# Designing an antibody Fv against ArsR

The target is the ArsR regulatory protein from Clostridia.

Target sequence: MGNDIFALQAGILKALGHPTRIRIVEQLRGGERCVCEIMADIGLEQSNTSQHLAVLKRAGVLGSRKDGMRVMYWVRRPEVFGMMDILREMLTRQAREQLRLLGRE

Starting Fv, numbered sequentially along each chain: VH: EVQLVESGGGLVQPGGSLRLSCAASGFTSSDNYAHWVRQAPGKGLEWVASIWPGSGWTSYADSVKGRFTISADTSKNTAYLQMNSLRAEDTAVYYCARTPDVDDPSGPPHYAMAYWGQGTLVTVSS VL: DIQMTQSPSSLSASVGDRVTITCRASQSIKGGLAWYQQKPGKAPKLLIYSASRLQSGVPSRFSGSRSGTDFTLTISSLQPEDFATYYCQQYSYYPYTFGQGTKVEIK

This is the structural model for those sequences.
Amino acid sequence: MGNDIFALQAGILKALGHPTRIRIVEQLRGGERCVCEIMADIGLEQSNTSQHLAVLKRAGVLGSRKDGMRVMYWVRRPEVFGMMDILREMLTRQAREQLRLLGRE
Amino acid sequence: EVQLVESGGGLVQPGGSLRLSCAASGFTSSDNYAHWVRQAPGKGLEWVASIWPGSGWTSYADSVKGRFTISADTSKNTAYLQMNSLRAEDTAVYYCARTPDVDDPSGPPHYAMAYWGQGTLVTVSS
Amino acid sequence: DIQMTQSPSSLSASVGDRVTITCRASQSIKGGLAWYQQKPGKAPKLLIYSASRLQSGVPSRFSGSRSGTDFTLTISSLQPEDFATYYCQQYSYYPYTFGQGTKVEIK
């Protein structure tokens, strides 16, 4: 199991496969943030936010550290930001092509 | 202590090529971005290219796409910028910059350009 | 591309003055904003990352803040070594982009 690259890939993709978790990753583009800062930007309560953070951490997407009474999270693998950018680019091209085929451009 | 040393700048004719190097020391791993940022004489800063050395994932400014190639040799902790088909507007000081190693517990993880080399001058002139 | 519009392009100030420089992003950059200081003939130096976090070794008179897509660098009491050019930069989305710079000169 530990040597199956497909299972490892799927684990990361499952962790990223939620709109809230994608929003959390996007909020971390500047670097580490505490749970309170993430909650404020996402608009969710602490227990719900912490559950999503735990999913991302267990998958190895996020690291965490204690800073006094706060737990700080960051993206350990910045390639994840690249994945989000590629998806955004793909979706944008699809929308642009649909507009072109409808003859609006 | 993190140190970055650029080399490879010089005078070149339009259409020519140069290869810049950025040797890094003081990092505990290669889990950080390498960037090239340039500054034309009397002008501001312009991002040129980035690489994540571990995966080889790259990105380029539109002004250099197809002409410049960023690469890295993790065994030498060195990033490179191959510059082909050089133009007069490529004349600038070229800086190498690196982000912190996000797995290094010595500081808060972030992705800004915390470390800079001294810069190397590239002059493209007939 | 995300444009970073920095203002003013230059200012004159005296030692001890409070200096404020602003930077506006053309769209949301999720707090991925840095401020750099550059002195003539030198490489840029990181001052602020994540919009408001002070880089290690940078004096506490420097601070950064964010309101939506508006970002501010503040020097609470200008010192002789602070006369330099300052750049904002977004690093959330490629292509990374810098503001045009703000030159802070002695009055």

All structures and binding outcomes here are computed predictions, not experimental measurements.

## The heavy-chain loops around target Pro78 and Gly30

How does binding shift, if at all, with heavy-chain Trp52Phe?

Prediction: It shifts upward, and this variant becomes the incumbent. Phenylalanine loses tryptophan's hydrogen bond to target Glu79 but still rests against Pro78 and Glu79, while heavy-chain Tyr33 gains a hydrogen bond to the Pro78 backbone. A smaller ring may fit better here.

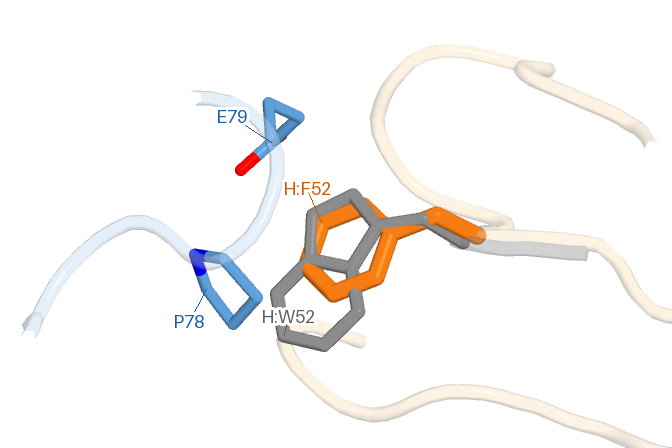
Heavy-chain Trp52Phe beside target Pro78 and Glu79, with the old side chain gray, the new orange and target residues blue. Dashes in these pictures mark polar contacts in a single prediction; only those that persist from model to model count as bonds in the text.

Is heavy-chain His110Leu an upgrade over the incumbent?

Prediction: No, it's a large downgrade. Histidine only grazes target Gly30 and Gly31, and leucine makes no lasting contact. Neighboring heavy-chain Pro109 loses its backbone hydrogen bond to target Glu32, suggesting that histidine helps shape the loop.

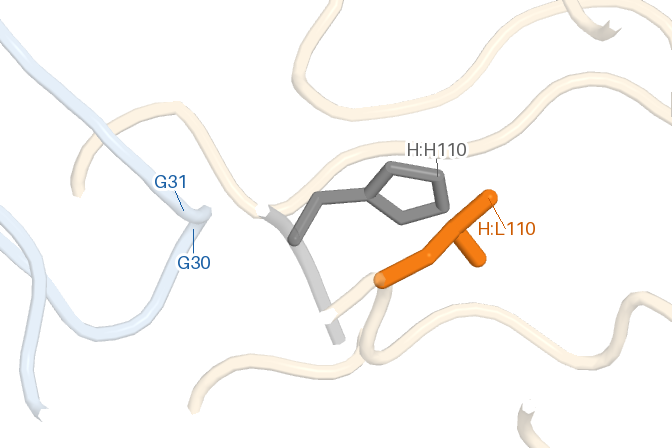
Heavy-chain His110Leu beside target Gly30 and Gly31.

What does heavy-chain Val102Met do to affinity?

Prediction: It reduces it. Methionine keeps the backbone hydrogen bond to target Trp74 but leans on Pro78 instead of Trp74 and Arg76. Heavy-chain Pro109 lets go of target Glu32, so the longer side chain may displace the loop.

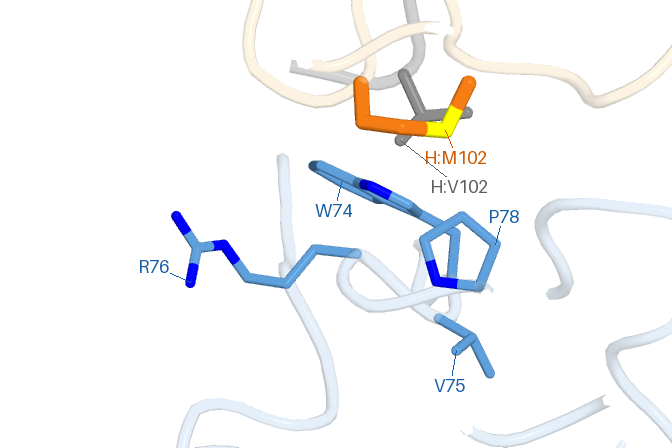
Heavy-chain Val102Met beside target Trp74, Arg76 and Pro78.

What happens to binding with heavy-chain Tyr33Phe and Tyr111Leu?

Prediction: Binding decreases sharply, and no reliable bound structure emerges. In the incumbent, Tyr33 contacts target Pro78, while Tyr111 nestles among target Arg29, Gly30, Gly31, Pro78 and Phe81 and hydrogen-bonds to the Val75 backbone. Leucine lacks that ring and hydroxyl, a plausible cause, though the substitutions are not separated.

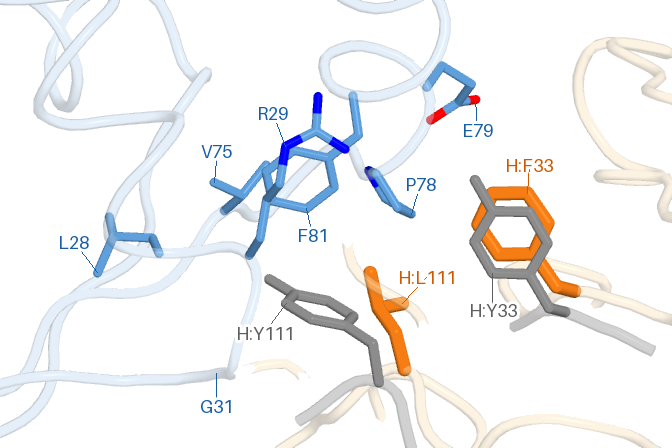
Heavy-chain Tyr33Phe and Tyr111Leu near target Arg29, Val75, Pro78 and Phe81.

Would you keep or drop the variant with heavy-chain His110Thr and Tyr111Trp?

Prediction: Drop it; binding suffers badly. The modelled complex is too uncertain to show new contacts. Tryptophan may be too bulky for tyrosine's niche, but losing His110 could also contribute.

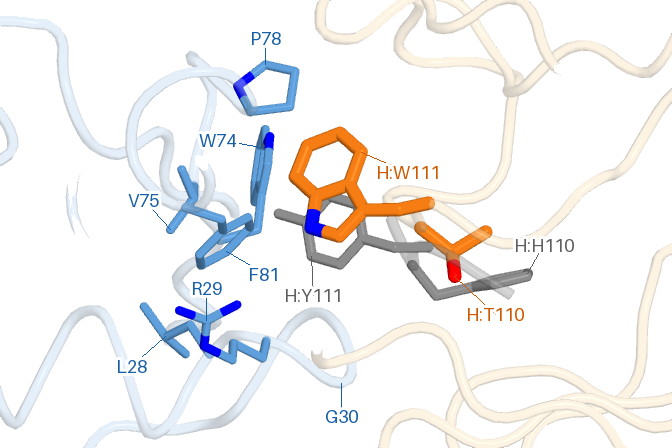
Heavy-chain His110Thr and Tyr111Trp near target Gly30, Val75 and Phe81.

## The light-chain loops around target Arg29 and Arg33

Does light-chain Gly32Leu make the binder stick better?

Prediction: No, it makes binding much worse. Glycine sits just within reach of target Gly30, perhaps leaving no room for a side chain, though there is no dependable model of the variant to confirm this.

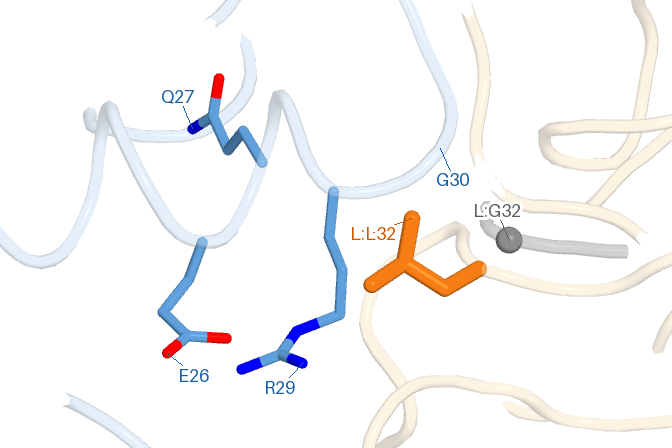
Light-chain Gly32Leu near target Glu26, Arg29 and Gly30.

How does binding shift, if at all, with light-chain Gly31His and Tyr94Phe?

Prediction: It shifts upward, and both substitutions are carried forward. Where glycine only brushed target Gly30, histidine lies against target Arg33 and hydrogen-bonds to it and Asp41. Position 94 loses a faint contact with target Asp85. Histidine's polar ring looks like the source of the gain, but it is not tested alone.

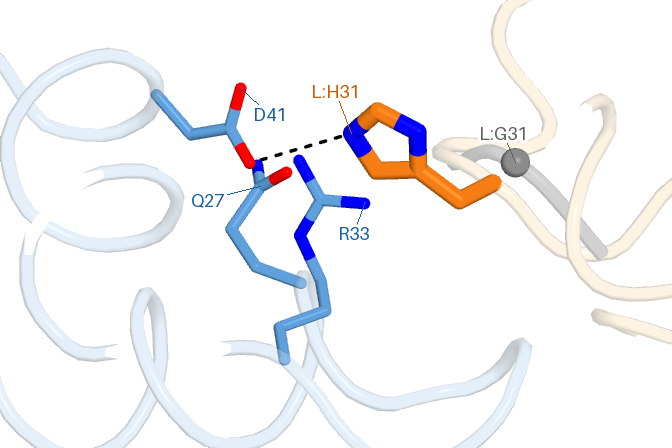
Light-chain Gly31His beside target Gln27, Arg33 and Asp41.

Is light-chain Ser92Glu with Phe94His an upgrade over the incumbent?

Prediction: No, it's a steep downgrade. Glu92 loses serine's backbone hydrogen bond to target Arg29 and brings negative charge near target Glu26, whose hydrogen bond to light-chain Tyr93 disappears. His94 merely skims target Asp85. Repulsion is a likely contributor.

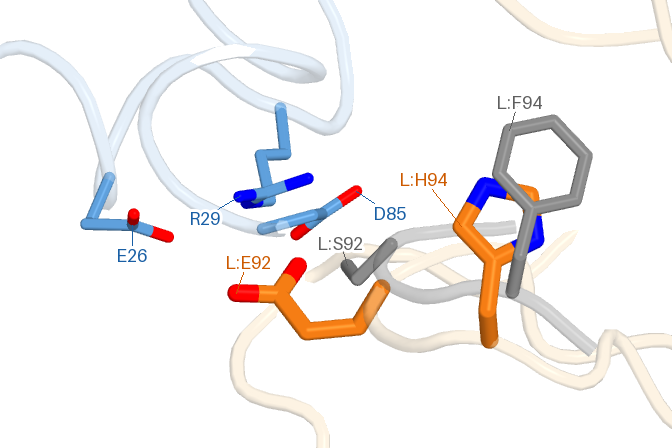
Light-chain Ser92Glu and Phe94His near target Glu26, Arg29 and Asp85.

What do heavy-chain Pro109Phe and light-chain Tyr93Met do to affinity?

Prediction: They reduce it. Phe109 keeps proline's contacts with target Glu32 and Trp74 and adds Arg65. Met93, however, loses tyrosine's hydrogen bond to target Glu26 and most of its contact with Arg29, which may outweigh the added packing.

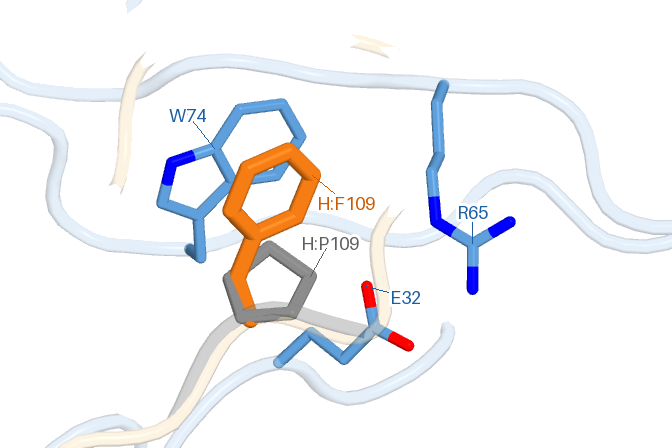
Heavy-chain Pro109Phe beside target Glu32, Arg65 and Trp74.

## The patch at target Pro78 and Glu79

What happens to binding with heavy-chain Phe52Tyr?

Prediction: Binding stays about level, and the incumbent retains phenylalanine. Both rings cover target Pro78 and Glu79, and the hydroxyl adds no hydrogen bond to the target.

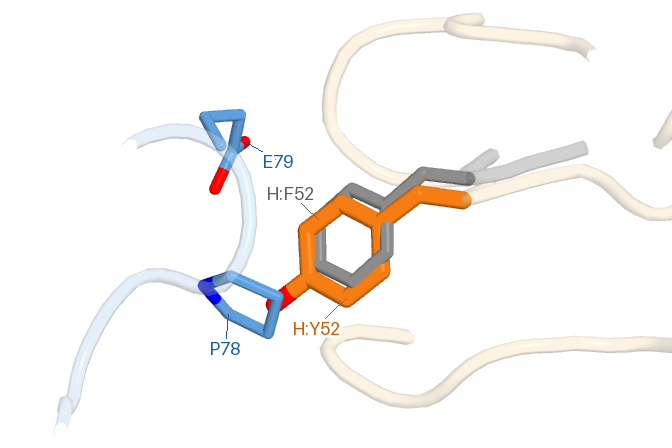
Heavy-chain Phe52Tyr beside target Pro78 and Glu79.

Would you keep or drop heavy-chain Tyr33Phe with light-chain Phe94Gly?

Prediction: Keep it as the new incumbent; binding improves. Phe33 still meets target Pro78, and position 94 has no stable contact before or after. Heavy-chain Trp57 gains packing against target Pro78, Glu79 and Phe81, while heavy-chain Val102 loses packing against Trp74 and Arg76. Either substitution could permit this resettling. The result also points toward Tyr111Leu as the liability in the earlier Tyr33Phe pairing.

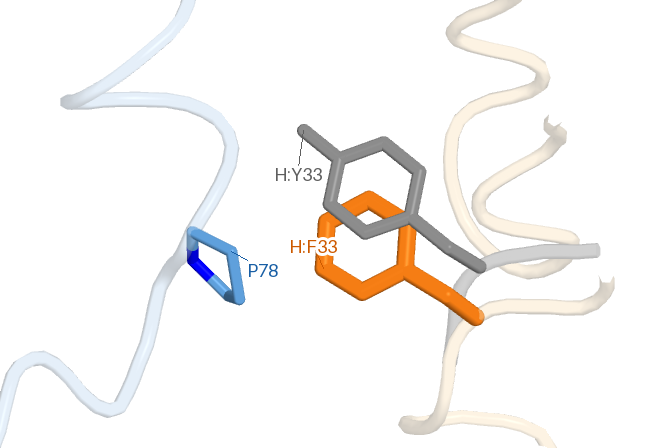
Heavy-chain Tyr33Phe beside target Pro78.

Do heavy-chain Ser55Lys and light-chain Tyr93Arg make the binder stick better?

Prediction: No, they make binding far worse. Lys55 replaces serine's hydrogen bond to target Glu79 with a salt bridge. Arg93 abandons target Glu26 and Arg29 and lies against the likewise positive Arg88, while heavy-chain Trp57 loses some packing. The salt bridge apparently cannot compensate.

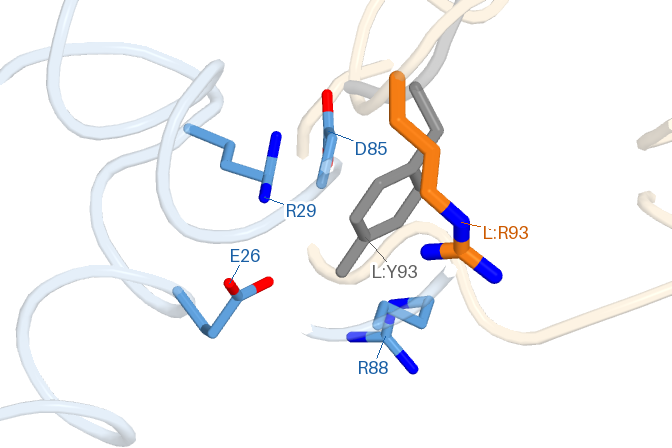
Light-chain Tyr93Arg near target Glu26, Arg29 and Arg88.

## The target loop at Gly30

How does binding shift, if at all, with light-chain Tyr91Arg?

Prediction: It shifts far downward. Tyrosine lies against target Gly30 and hydrogen-bonds to its backbone, whereas arginine finds no stable partner. A flat ring probably suits this exposed backbone better than a flexible, charged chain.

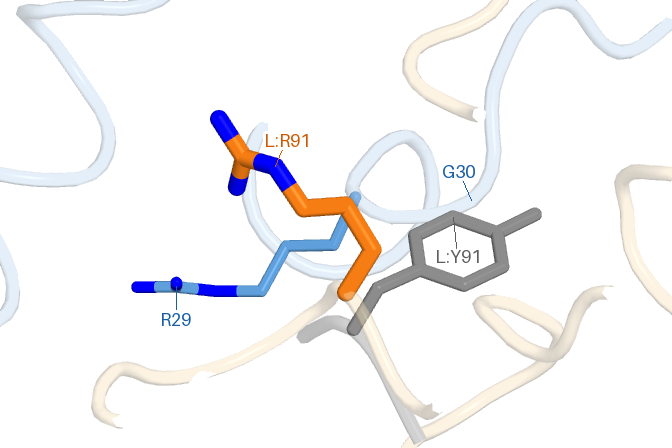
Light-chain Tyr91Arg beside target Arg29 and Gly30.

Is heavy-chain Phe33Tyr with His110Lys an upgrade over the incumbent?

Prediction: No, it's a downgrade. Position 33 stays on target Pro78, and lysine trades histidine's glancing contacts for packing against target Trp74. However, heavy-chain Trp57 leaves target Pro78 and Phe81, and heavy-chain Asp103 loses its salt bridge to target Arg77. Either substitution could be responsible.

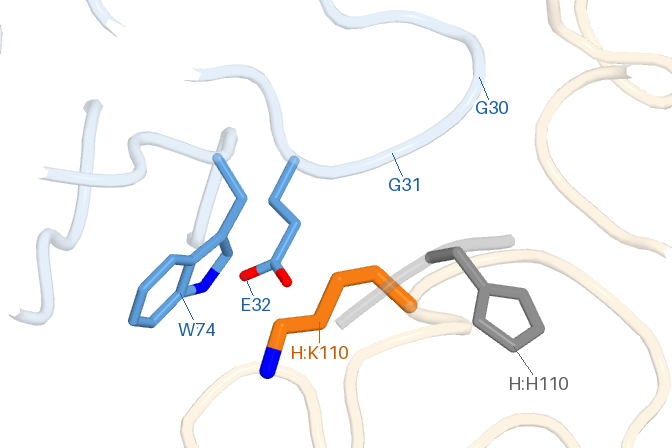
Heavy-chain His110Lys near target Gly30, Gly31 and Trp74.

## The flanks at target Gly82, Arg76 and Glu26

What does heavy-chain Trp57Phe do to affinity?

Prediction: It leaves it roughly alone, so tryptophan stays. The smaller ring keeps target Gly82 but loses Pro78, Glu79 and Phe81. The contacts do not explain why this costs so little, a warning against crediting Trp57's packing for earlier outcomes.

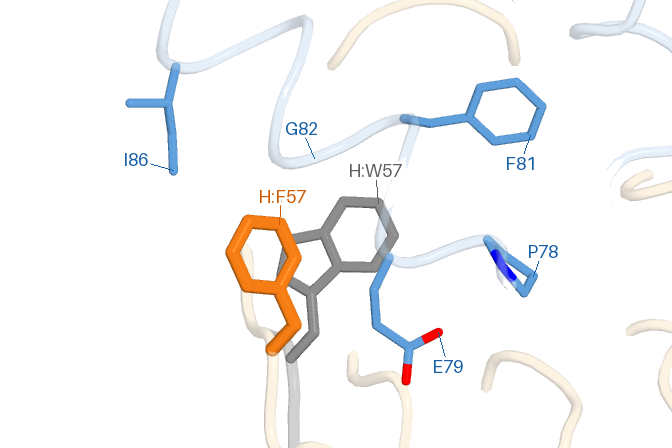
Heavy-chain Trp57Phe near target Pro78, Glu79, Phe81 and Gly82.

What happens to binding with heavy-chain Asp103Lys?

Prediction: Binding essentially stays put, as does the incumbent. Salt bridges to target Arg76 and Arg77 give way to a backbone hydrogen bond to Arg76. The bridges may be worth little, as often happens when water competes for surface charges.

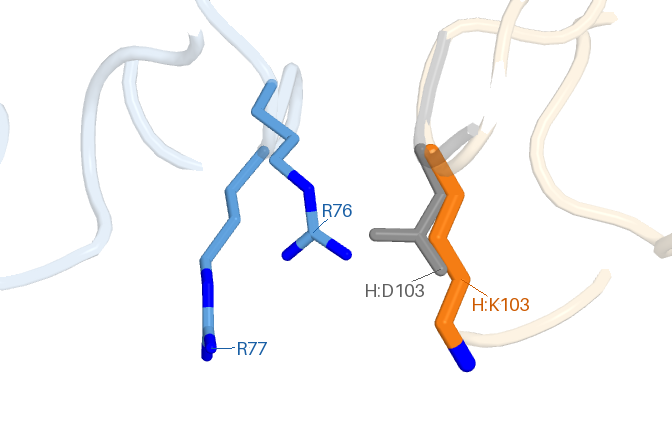
Heavy-chain Asp103Lys beside target Arg76 and Arg77.

Would you keep or drop heavy-chain Trp57Gln with Val102Trp?

Prediction: Drop it; binding suffers greatly. Gln57 only grazes target Glu79 and Gly82. Trp102 presses against target Trp74 but loses valine's backbone hydrogen bond to it and the contact with Pro78. Both the missing ring at 57 and the bulk at 102 may matter.

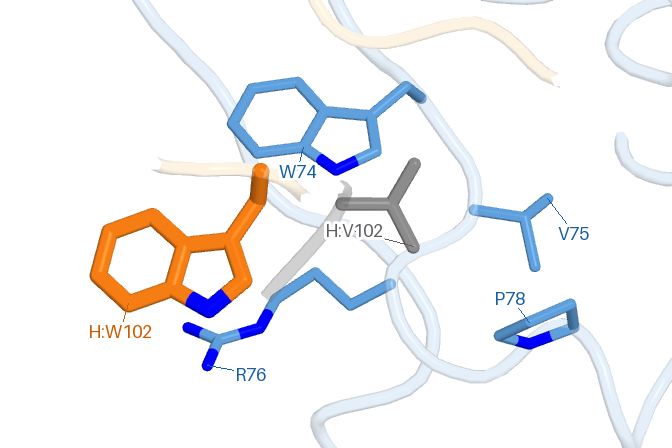
Heavy-chain Val102Trp beside target Trp74, Arg76 and Pro78.

Do light-chain Ser92Glu and Tyr93Gln make the binder stick better?

Prediction: No, binding becomes much worse. Glu92 keeps the backbone hydrogen bond to target Arg29 but again approaches the negative Glu26. Gln93 loses tyrosine's hold on both residues and scarcely reaches target Arg88. Repulsion and the lost ring plausibly combine.

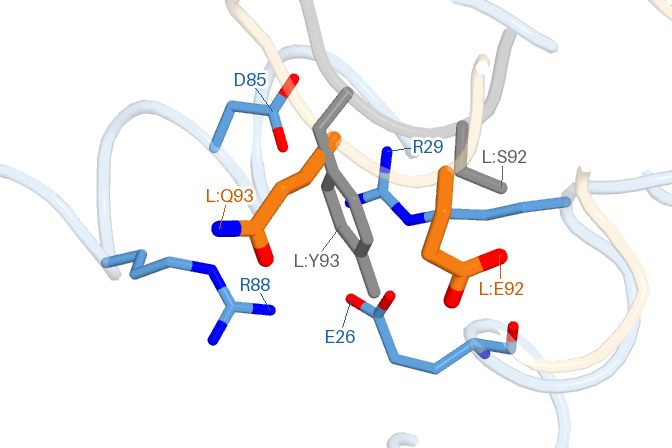
Light-chain Ser92Glu and Tyr93Gln near target Glu26, Arg29 and Arg88.

## The whole interface

The best design carries heavy-chain Tyr33Phe and Trp52Phe with light-chain Gly31His and Tyr94Gly, and is predicted to bind far better than the starting Fv.

Final sequence: VH: EVQLVESGGGLVQPGGSLRLSCAASGFTSSDNFAHWVRQAPGKGLEWVASIFPGSGWTSYADSVKGRFTISADTSKNTAYLQMNSLRAEDTAVYYCARTPDVDDPSGPPHYAMAYWGQGTLVTVSS VL: DIQMTQSPSSLSASVGDRVTITCRASQSIKHGLAWYQQKPGKAPKLLIYSASRLQSGVPSRFSGSRSGTDFTLTISSLQPEDFATYYCQQYSYGPYTFGQGTKVEIK

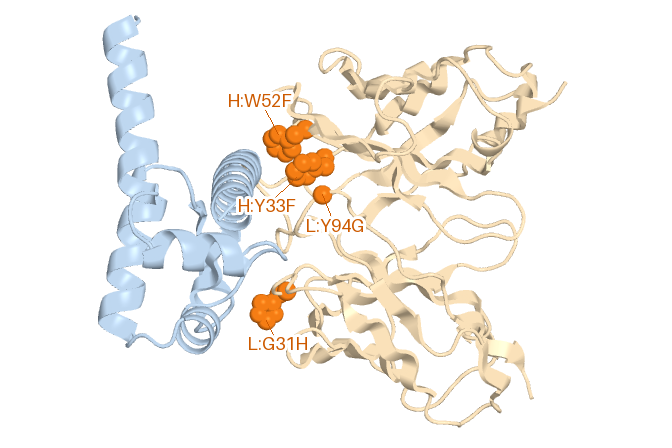
The final complex, with the target pale blue, the binder pale orange and side chains that differ from the start as orange spheres.

The predictions favor aromatic rings around target Pro78 and the Arg29–Gly31 loop. Tyrosine suits heavy-chain 111 and light-chain 91 and 93, where it both packs and hydrogen-bonds. Phenylalanine suffices at heavy-chain 33 and 57, and a single ring is preferred to tryptophan at 52. Histidine at light-chain 31 appears to suit target Arg33 and Asp41, while charge at heavy-chain 103 matters little.

They also favor retaining heavy-chain Val102 and His110 and light-chain Gly32 and Ser92, even though His110 and Gly32 hardly contact the target. The changes they argue against are added bulk at heavy-chain 102 or light-chain 32, replacement of the hydrogen-bonding tyrosines above and, judging from paired substitutions, like charges beside target Glu26 or Arg88.